# Side-chain swaps in an antibody Fv against a bacterial DUF1993 domain-containing protein

Target: MQTTLYGTASHVAIRGLKNLEAILDKAVANAEARKIDMAVLLNSRLAPDMFPLIRQVQIACDFAKGPMARLSGTENPKFEDTETTVPELKARIAKTLEFVRSIPEASFAGGEDRDIEIRAGDLVIQSKGLPYLLHMAQPNFYFHLSMVYAILRHNGVDVGKRDFIGQA

Starting Fv, with heavy (HC) and light (LC) chains each numbered sequentially: VH: QVQLQQSGAELSKPGASVKMSCKASGYTFTSVSMHWIKQRPGQGLEWIGYIFPLSGSTEYNQNFKDKATLTADKSSSTAYMELSSLTSEDSAVYYCARARRALDYWGQGTTLTVSS VL: DIQLTQSPSSLAVSAGDNVTMSCKSSQSVLYDDLDITLLAWYQQKPGQSPKLLIYWASRRYSGVPDRFTGSGSGTDFTLTISRVQVEDLAIYYCHQYYSNSTFGGGTKLEIK

Modelled complex:
Amino acid sequence: MQTTLYGTASHVAIRGLKNLEAILDKAVANAEARKIDMAVLLNSRLAPDMFPLIRQVQIACDFAKGPMARLSGTENPKFEDTETTVPELKARIAKTLEFVRSIPEASFAGGEDRDIEIRAGDLVIQSKGLPYLLHMAQPNFYFHLSMVYAILRHNGVDVGKRDFIGQA
Amino acid sequence: QVQLQQSGAELSKPGASVKMSCKASGYTFTSVSMHWIKQRPGQGLEWIGYIFPLSGSTEYNQNFKDKATLTADKSSSTAYMELSSLTSEDSAVYYCARARRALDYWGQGTTLTVSS
Amino acid sequence: DIQLTQSPSSLAVSAGDNVTMSCKSSQSVLYDDLDITLLAWYQQKPGQSPKLLIYWASRRYSGVPDRFTGSGSGTDFTLTISRVQVEDLAIYYCHQYYSNSTFGGGTKLEIK
């Protein structure tokens, strides 16, 4: 079995997004059982200056999508940050999964050394594909998935590390 | 040592054009964006735009979209700004500055005087 | 466009004083994808080019004395200079580079 850039980027994204969807399902079930307005959980945050749950999900999707587009040389589609409900967030996850799965493996040829233009506001910097994936994209993806887990656990939703890791 | 060396002072007439330069050394010129900033005498700083030398892509302040043209020559590690249709309002010091986490290195400035 | 409002426009203090100046943004300058706030502070001494002091709202640039502190989040940002020294005489500018970069109008610091 050979480790590939495509397999690493795509399998991490797909598994993490599916785990995220399942975690959100647990949140909905918990809110229903406790008779809590789900919007309260979606707007919950660990500190006043940290992103709420809804933003954590949105950003996690972006870091699943971004590597697939950049490492393949494909245009990175813009998803507007307009969700206010779990069904809308699940639609974003589904749209992200559809995009990830649409990227052909052949398009990753030479991706480790591909020049990646990273724009953050008016900053534009260059990175190579492999350092971008390993040091920026995947750490951010896992960070925001962990924040989803942490916000929900903090609010009493019965999620654990196994929900974050998921099942192979 | 990172250095941005700008071209010398310019004296121009209204309606003319001027092209000034910013030569970079001490880092990989193509790896970060190069920004241009205007400062009129006794006044604050005004962002003109940037160029990313690797791709040549640019972004401009709306107020300078029809005034300034940014280019870069990768082989000489030099960024250029051309100002057209000069008026007295274009009399200023113009800085180039590279942007990594912010504008961390600035050129010494090029003084442009537009007089009739 | 994102407007930056600095206050005060000027202040005069004695050497050794602590000073605080404000920069308020008309909208958020947080770049969500990287969780970085695209706001910086610059010092411009008379006759010199601006120099970077603070990036990402609160990160001190290399070589900047630790008496310079950036803080704030959202739309409200602060530069604090503790134990002000004579060489701190300058104009201080905030700068957003989230979208179509803008600078604040500056705060002029004078030493009595």
């Amino acid at each position: 079995m050979q480790t590939t850039l495509y397999g690493t980027a795509s399998h991490v994204a797909i598994r993490g997004l599916k785990n995220l969807e399942a975690i959100l399902d647990k949140a909905v079930a918990n809110a229903e059982a406790r008779k809590i307005d789900m919007a309260v959980l979606l707007n919950s945050r660990l500190a006043p200056d940290m992103f709420p749950l809804i933003r954590q999900v949105q950003i996690a999707c972006d870091f699943a999508k971004g590597p697939m587009a950049r490492l393949s040389g494909t245009e990175n589609p813009k998803f507007e940050d307009t969700e206010t409900t779990v069904p809308e967030l699940k639609a974003r996850i589904a749209k992200t999964l559809e995009f990830v799965r649409s990227i052909p493996e052949a398009s990753f040829a030479g991706g480790e050394d591909r020049d990646i233009e990273i724009r953050a506001g008016d900053l534009v910097i260059q990175s190579k594909g492999l350092p971008y994936l390993l040091h920026m994209a995947q750490p951010n993806f896992y960070f925001h998935l962990s924040m989803v887990y942490a916000i929900l656990r903090h609010n009493g939703v019965d999620v654990g590390k196994r929900d974050f890791i998921g099942q192979a | 040592q990172v250095q941005l060396q700008q071209s010398g002072a310019e004296l121009s007439k209204p309606g003319a054009s001027v092209k000034m330069s910013c030569k970079a050394s001490g880092y990989t010129f193509t790896s970060v964006s190069m920004h241009w900033i205007k400062q009129r005498p006794g006044q604050g700083l005004e962002w003109i735009g940037y160029i990313f030398p690797l791709s040549g892509s640019t972004e401009y302040n709306q107020n300078f979209k029809d005034k300034a043209t940014l280019t870069a020559d990768k082989s000489s590690s030099t960024a250029y700004m051309e100002l057209s249709s000069l008026t007295s309002e274009d009399s200023a010091v113009y800085y180039c500055a590279r942007a990594r986490r912010a504008l961390d290195y600035w050129g010494q400035g090029t003084t442009l005087t537009v007089s009739s | 466009d994102i407007q930056l409002t600095q206050s005060p426009s000027s202040l005069a203090v004695s050497a050794g004083d602590n000073v605080t100046m404000s920069c308020k943004s008309s909208q958020s300058v947080l770049y969500d994808d990287l969780d970085i706030t695209l706001l910086a502070w610059y010092q411009q001494k008379p006759g010199q080019s601006p120099k970077l002091l603070i990036y990402w709202a609160s990160r001190r640039y290399s070589g900047v004395p630790d008496r310079f502190t950036g803080s704030g989040s959202g739309t409200d940002f602060t530069l604090t200079i503790s134990r002000v020294q004579v060489e701190d005489l300058a104009i201080y500018y905030c700068h957003q580079y989230y979208s179509n970069s803008t600078f604040g109008g500056g705060t002029k610091l004078e030493i009595k």

All structures and binding outcomes here are computed predictions, with no measured affinities behind them.

## LC Tyr97→Phe

Is LC Tyr97→Phe likely to strengthen binding? No, it is probably neutral, so the starting design remains the reference, the best so far. Both CDR-L3 residues pack against target Leu123 and form a backbone hydrogen bond with target Asp122. LC Ser101 loses a hydrogen bond to Asp122, but the tyrosine hydroxyl appears dispensable.

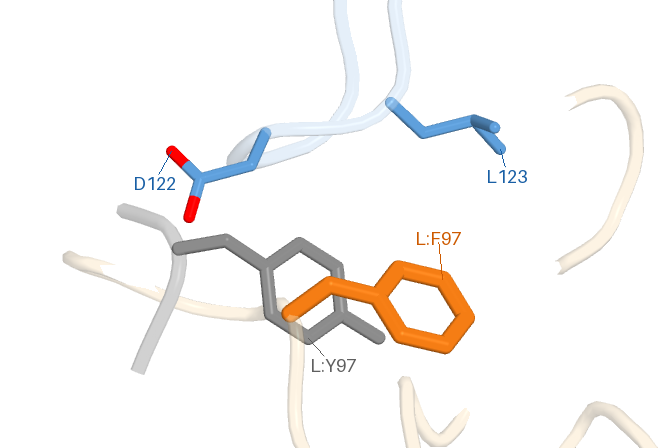
LC Tyr97→Phe beside target Asp122 and Leu123, with the old side chain gray, the new one orange and target residues blue. These views use one predicted model apiece and draw its polar contacts as dashes; the text goes by what most predictions agree on, which may be fewer bonds.

## HC Ala99→Leu

Is the HC Ala99→Leu variant predicted to bind more strongly than the reference? Yes, and it becomes the reference. In CDR-H3, alanine only grazes target Leu123 and Ile125, whereas leucine packs against Leu123. The longer side chain probably buries more hydrophobic surface, outweighing the contact LC Tyr97 loses with Leu123.

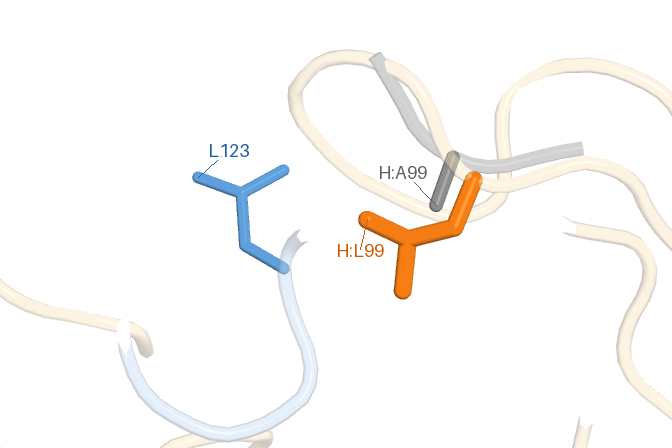
HC Ala99→Leu beside target Leu123.

## HC Tyr50→His

How does HC Tyr50→His affect predicted binding? It impairs it, and the swap is dropped. This CDR-H2 tyrosine hydrogen-bonds to target Arg119 and lies against Asp122 and Val124. The variant cannot be placed reliably on the target, perhaps because the smaller, more polar histidine lacks tyrosine's reach and packing surface.

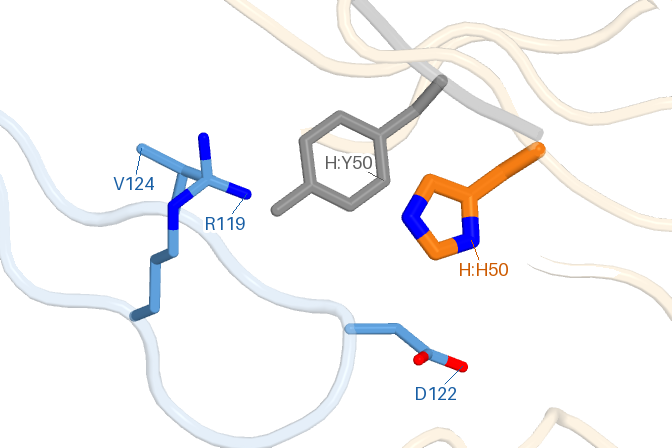
HC Tyr50→His with target Arg119, Asp122 and Val124.

## LC Tyr98→Leu

Is LC Tyr98→Leu likely to strengthen binding? No, it is probably neutral, and the reference stands. Either side chain at this CDR-L3 position only brushes target Gly121 and Asp122, so removing the ring apparently costs little.

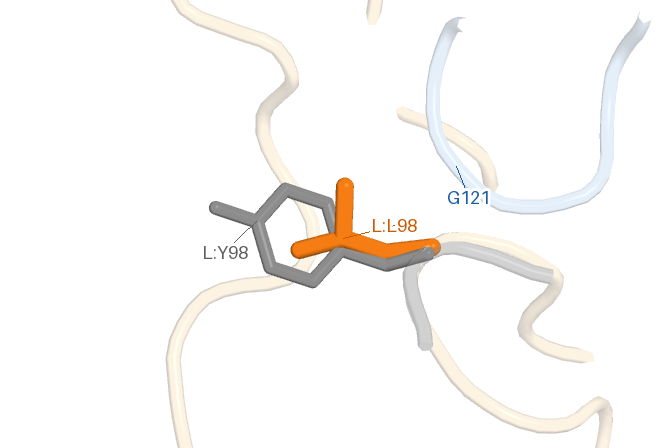
LC Tyr98→Leu near target Gly121.

## LC Ile36→Val

Is the LC Ile36→Val variant a stronger predicted binder than the reference? No, it is far weaker and is discarded. Isoleucine in CDR-L1 makes only a glancing contact with target Leu123, yet removing one carbon leaves no dependable model of the complex. The contacts do not explain this, though isoleucine may support the loop's shape.

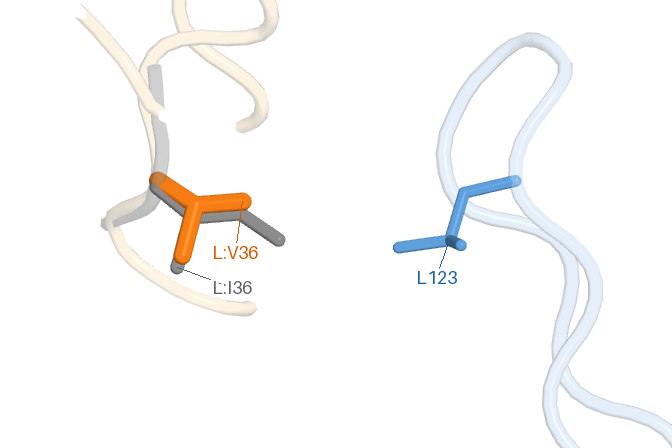
LC Ile36→Val near target Leu123.

## LC Tyr97→Lys

What is the predicted binding outcome of LC Tyr97→Lys? Binding is severely impaired, so tyrosine stays. The reference bonds to target Asp122 through the backbone here, while the variant has no trustworthy binding geometry. Since phenylalanine is tolerated, a flexible, charged chain may be a poor substitute for a ring, even beside an acidic target residue.

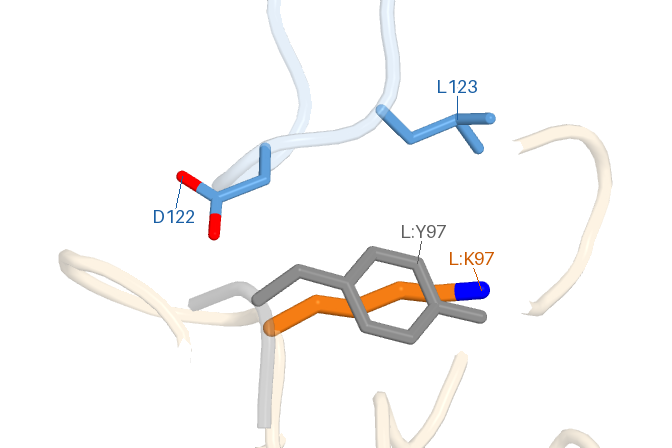
LC Tyr97→Lys with target Asp122 and Leu123.

## HC Ser55→Arg

Is HC Ser55→Arg likely to strengthen binding? No, it is probably neutral and is not kept. The CDR-H2 serine hydrogen-bonds to target Glu117, while arginine packs against that residue and forms a salt bridge. The cost of desolvating and ordering a long, charged side chain may cancel the gain.

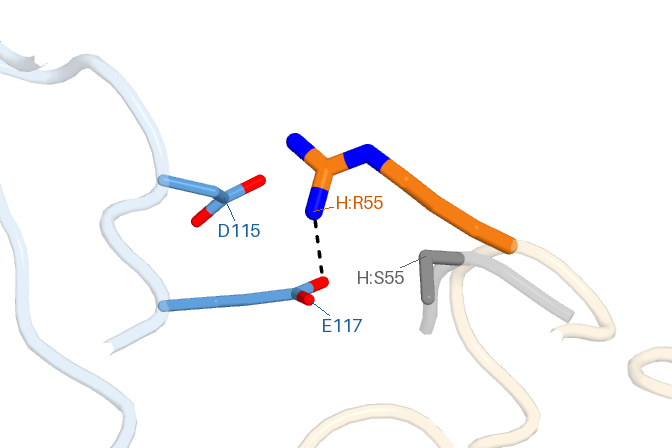
HC Ser55→Arg with target Asp115 and Glu117.

## HC Leu99→Phe

Is the HC Leu99→Phe variant expected to bind more strongly than the reference? No, the two are about equivalent, and leucine stays. Phenylalanine also packs against target Leu123. HC Trp47 gains contact with target Asp122 while LC Leu38 loses contact with Leu123, so the extra bulk seems merely to redistribute packing.

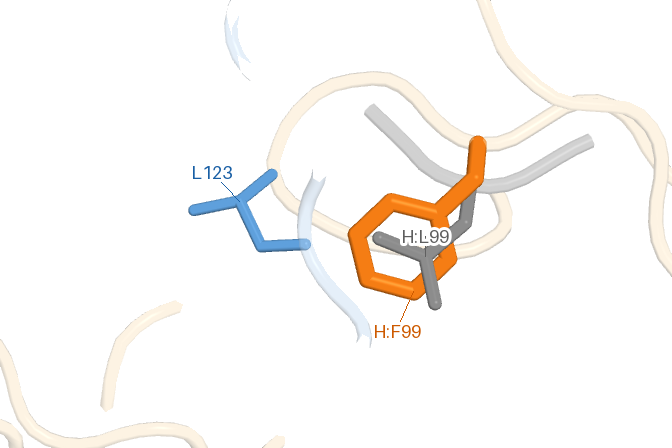
HC Leu99→Phe beside target Leu123.

## HC Arg100→Val

How does HC Arg100→Val affect predicted binding? It leaves it essentially unchanged, and the reference stands. Both CDR-H3 residues make minimal contact with target Leu123, suggesting that the positive charge contributes little. LC Asp33 also stops packing against target Phe63, without evident cost.

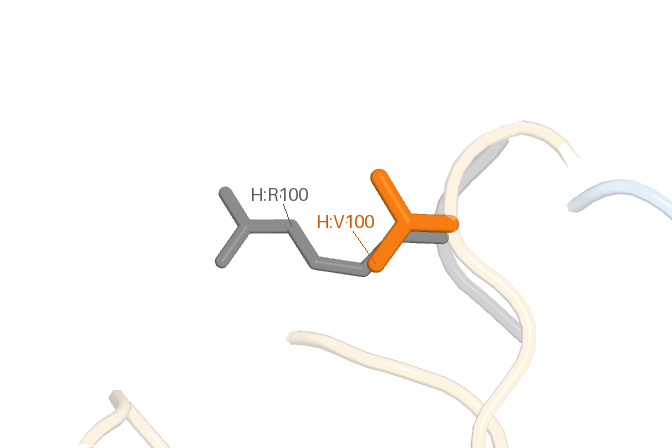
HC Arg100→Val, with no target residue close enough to be drawn.

## LC Leu38→Ala

Is LC Leu38→Ala likely to strengthen binding? No, it probably weakens it greatly, so leucine stays. This CDR-L1 leucine rests against target Leu123, and with alanine the complex cannot be modelled with confidence. Trimming the side chain plausibly leaves a hydrophobic gap or loosens the loop.

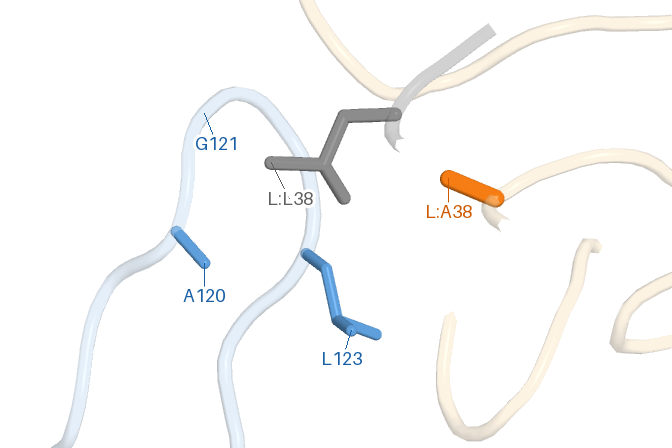
LC Leu38→Ala with target Ala120, Gly121 and Leu123.

## LC Asp32→Glu

Is the LC Asp32→Glu variant a stronger predicted binder than the reference? Yes, and it becomes the reference, retaining HC Leu99. Both acidic CDR-L1 residues pack against target Phe51 and form a salt bridge with Arg55, on a target helix. With the same partners before and after, glutamate's extra methylene may simply allow a more comfortable geometry.

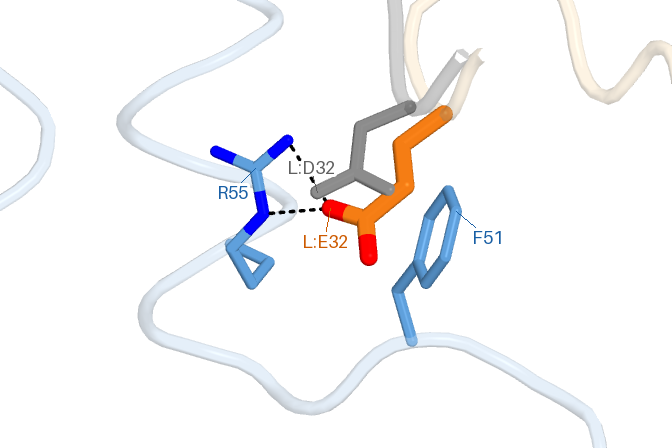
LC Asp32→Glu with target Phe51 and Arg55.

## LC Tyr97→Ala

What is the predicted binding outcome of LC Tyr97→Ala? Binding is impaired, and the swap is dropped. The backbone hydrogen bond to target Asp122 survives, so that bond alone does not account for the position's value. Taken with the phenylalanine and lysine variants, this suggests that an aromatic ring helps hold CDR-L3 in shape.

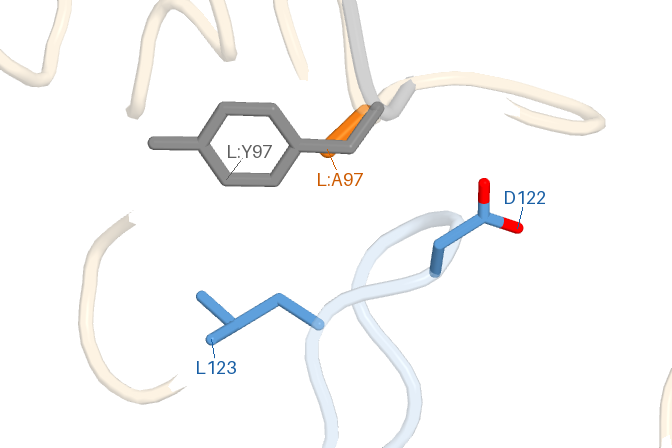
LC Tyr97→Ala with target Asp122 and Leu123.

## HC Leu99→Lys

Is HC Leu99→Lys likely to strengthen binding? No, it is probably neutral, and leucine stays. Lysine still packs against target Leu123, presumably through its aliphatic stem. Leucine, phenylalanine and lysine all reach farther than alanine, so length may matter more here than exact chemistry.

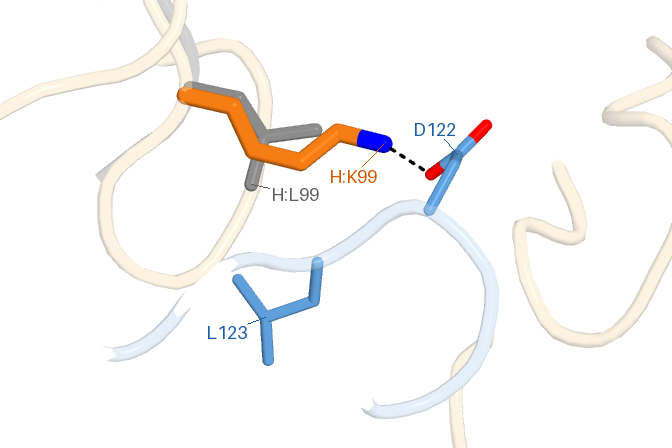
HC Leu99→Lys with target Asp122 and Leu123.

## HC Ser55→Thr

Is the HC Ser55→Thr variant expected to bind more strongly than the reference? No, it is weaker and is discarded. In the current reference, serine only skims target Glu117 and Arg119, and threonine skims just Glu117. Such faint contacts explain little. Because the larger arginine is tolerated, branching next to the backbone is a likelier problem than size.

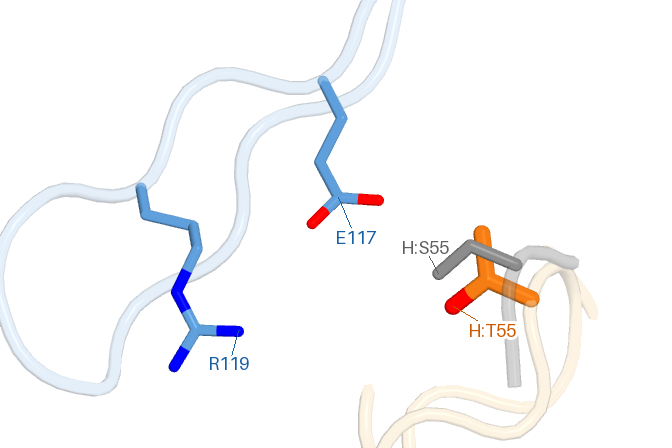
HC Ser55→Thr with target Glu117 and Arg119.

## LC Tyr98→Phe

How does LC Tyr98→Phe affect predicted binding? It improves it, and the variant becomes the reference. Like tyrosine, phenylalanine only brushes target Gly121 and Asp122, so the contacts offer no explanation. Leucine was neutral in an earlier reference, hinting that any benefit comes from keeping the ring while shedding the hydroxyl.

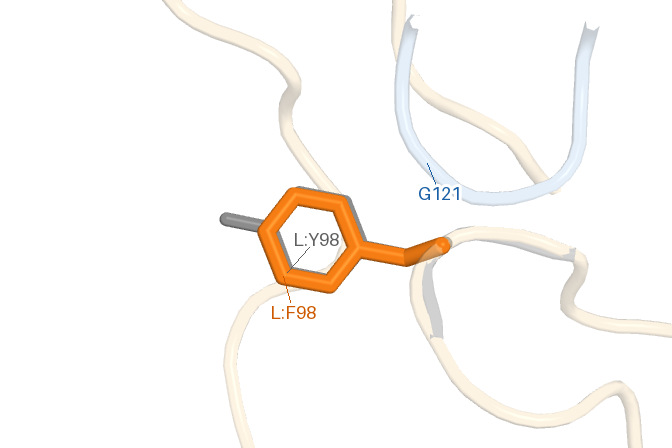
LC Tyr98→Phe near target Gly121.

## The resulting design

The best design combines HC Ala99→Leu / LC Asp32→Glu / LC Tyr98→Phe. It has a confidently modelled interface and is predicted to bind far better than the starting Fv.

Its sequence: VH: QVQLQQSGAELSKPGASVKMSCKASGYTFTSVSMHWIKQRPGQGLEWIGYIFPLSGSTEYNQNFKDKATLTADKSSSTAYMELSSLTSEDSAVYYCARLRRALDYWGQGTTLTVSS VL: DIQLTQSPSSLAVSAGDNVTMSCKSSQSVLYEDLDITLLAWYQQKPGQSPKLLIYWASRRYSGVPDRFTGSGSGTDFTLTISRVQVEDLAIYYCHQYFSNSTFGGGTKLEIK

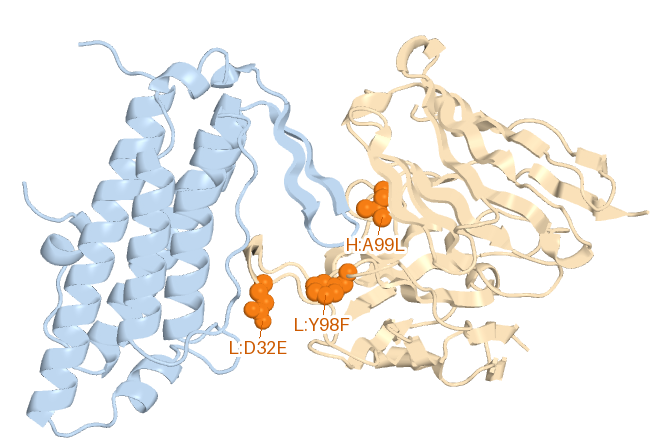
The whole final complex, with the target pale blue, the binder pale orange and side chains that differ from the start as orange spheres.

## What this target wants from a binder

The modelled interface centres on target residues 117 to 126, strands joined by a turn at Gly121 and Asp122. Around Leu123, the predictions favor leucine at LC 38 and a side chain longer than alanine at HC 99. Asp122 is held by hydrogen bonds from LC Tyr97, Asn100 and Ser101, largely through their backbones. Aromatic residues are favored here, with tyrosine or phenylalanine at LC 97, phenylalanine at LC 98, and tyrosine at HC 50 against Asp122 and Val124. HC Phe52, which was not varied, covers target Glu117, Val124 and Gln126.

CDR-L1 also reaches target Phe51, Arg55 and Phe63. At LC 32, the predictions favor glutamate over aspartate opposite Arg55.

They disfavor shrinking LC Ile36 or Leu38, replacing the LC 97 ring with lysine or alanine, and placing histidine at HC 50 or threonine at HC 55. Adding positive charge at HC 55 or HC 99 brings no predicted gain, even where a salt bridge forms.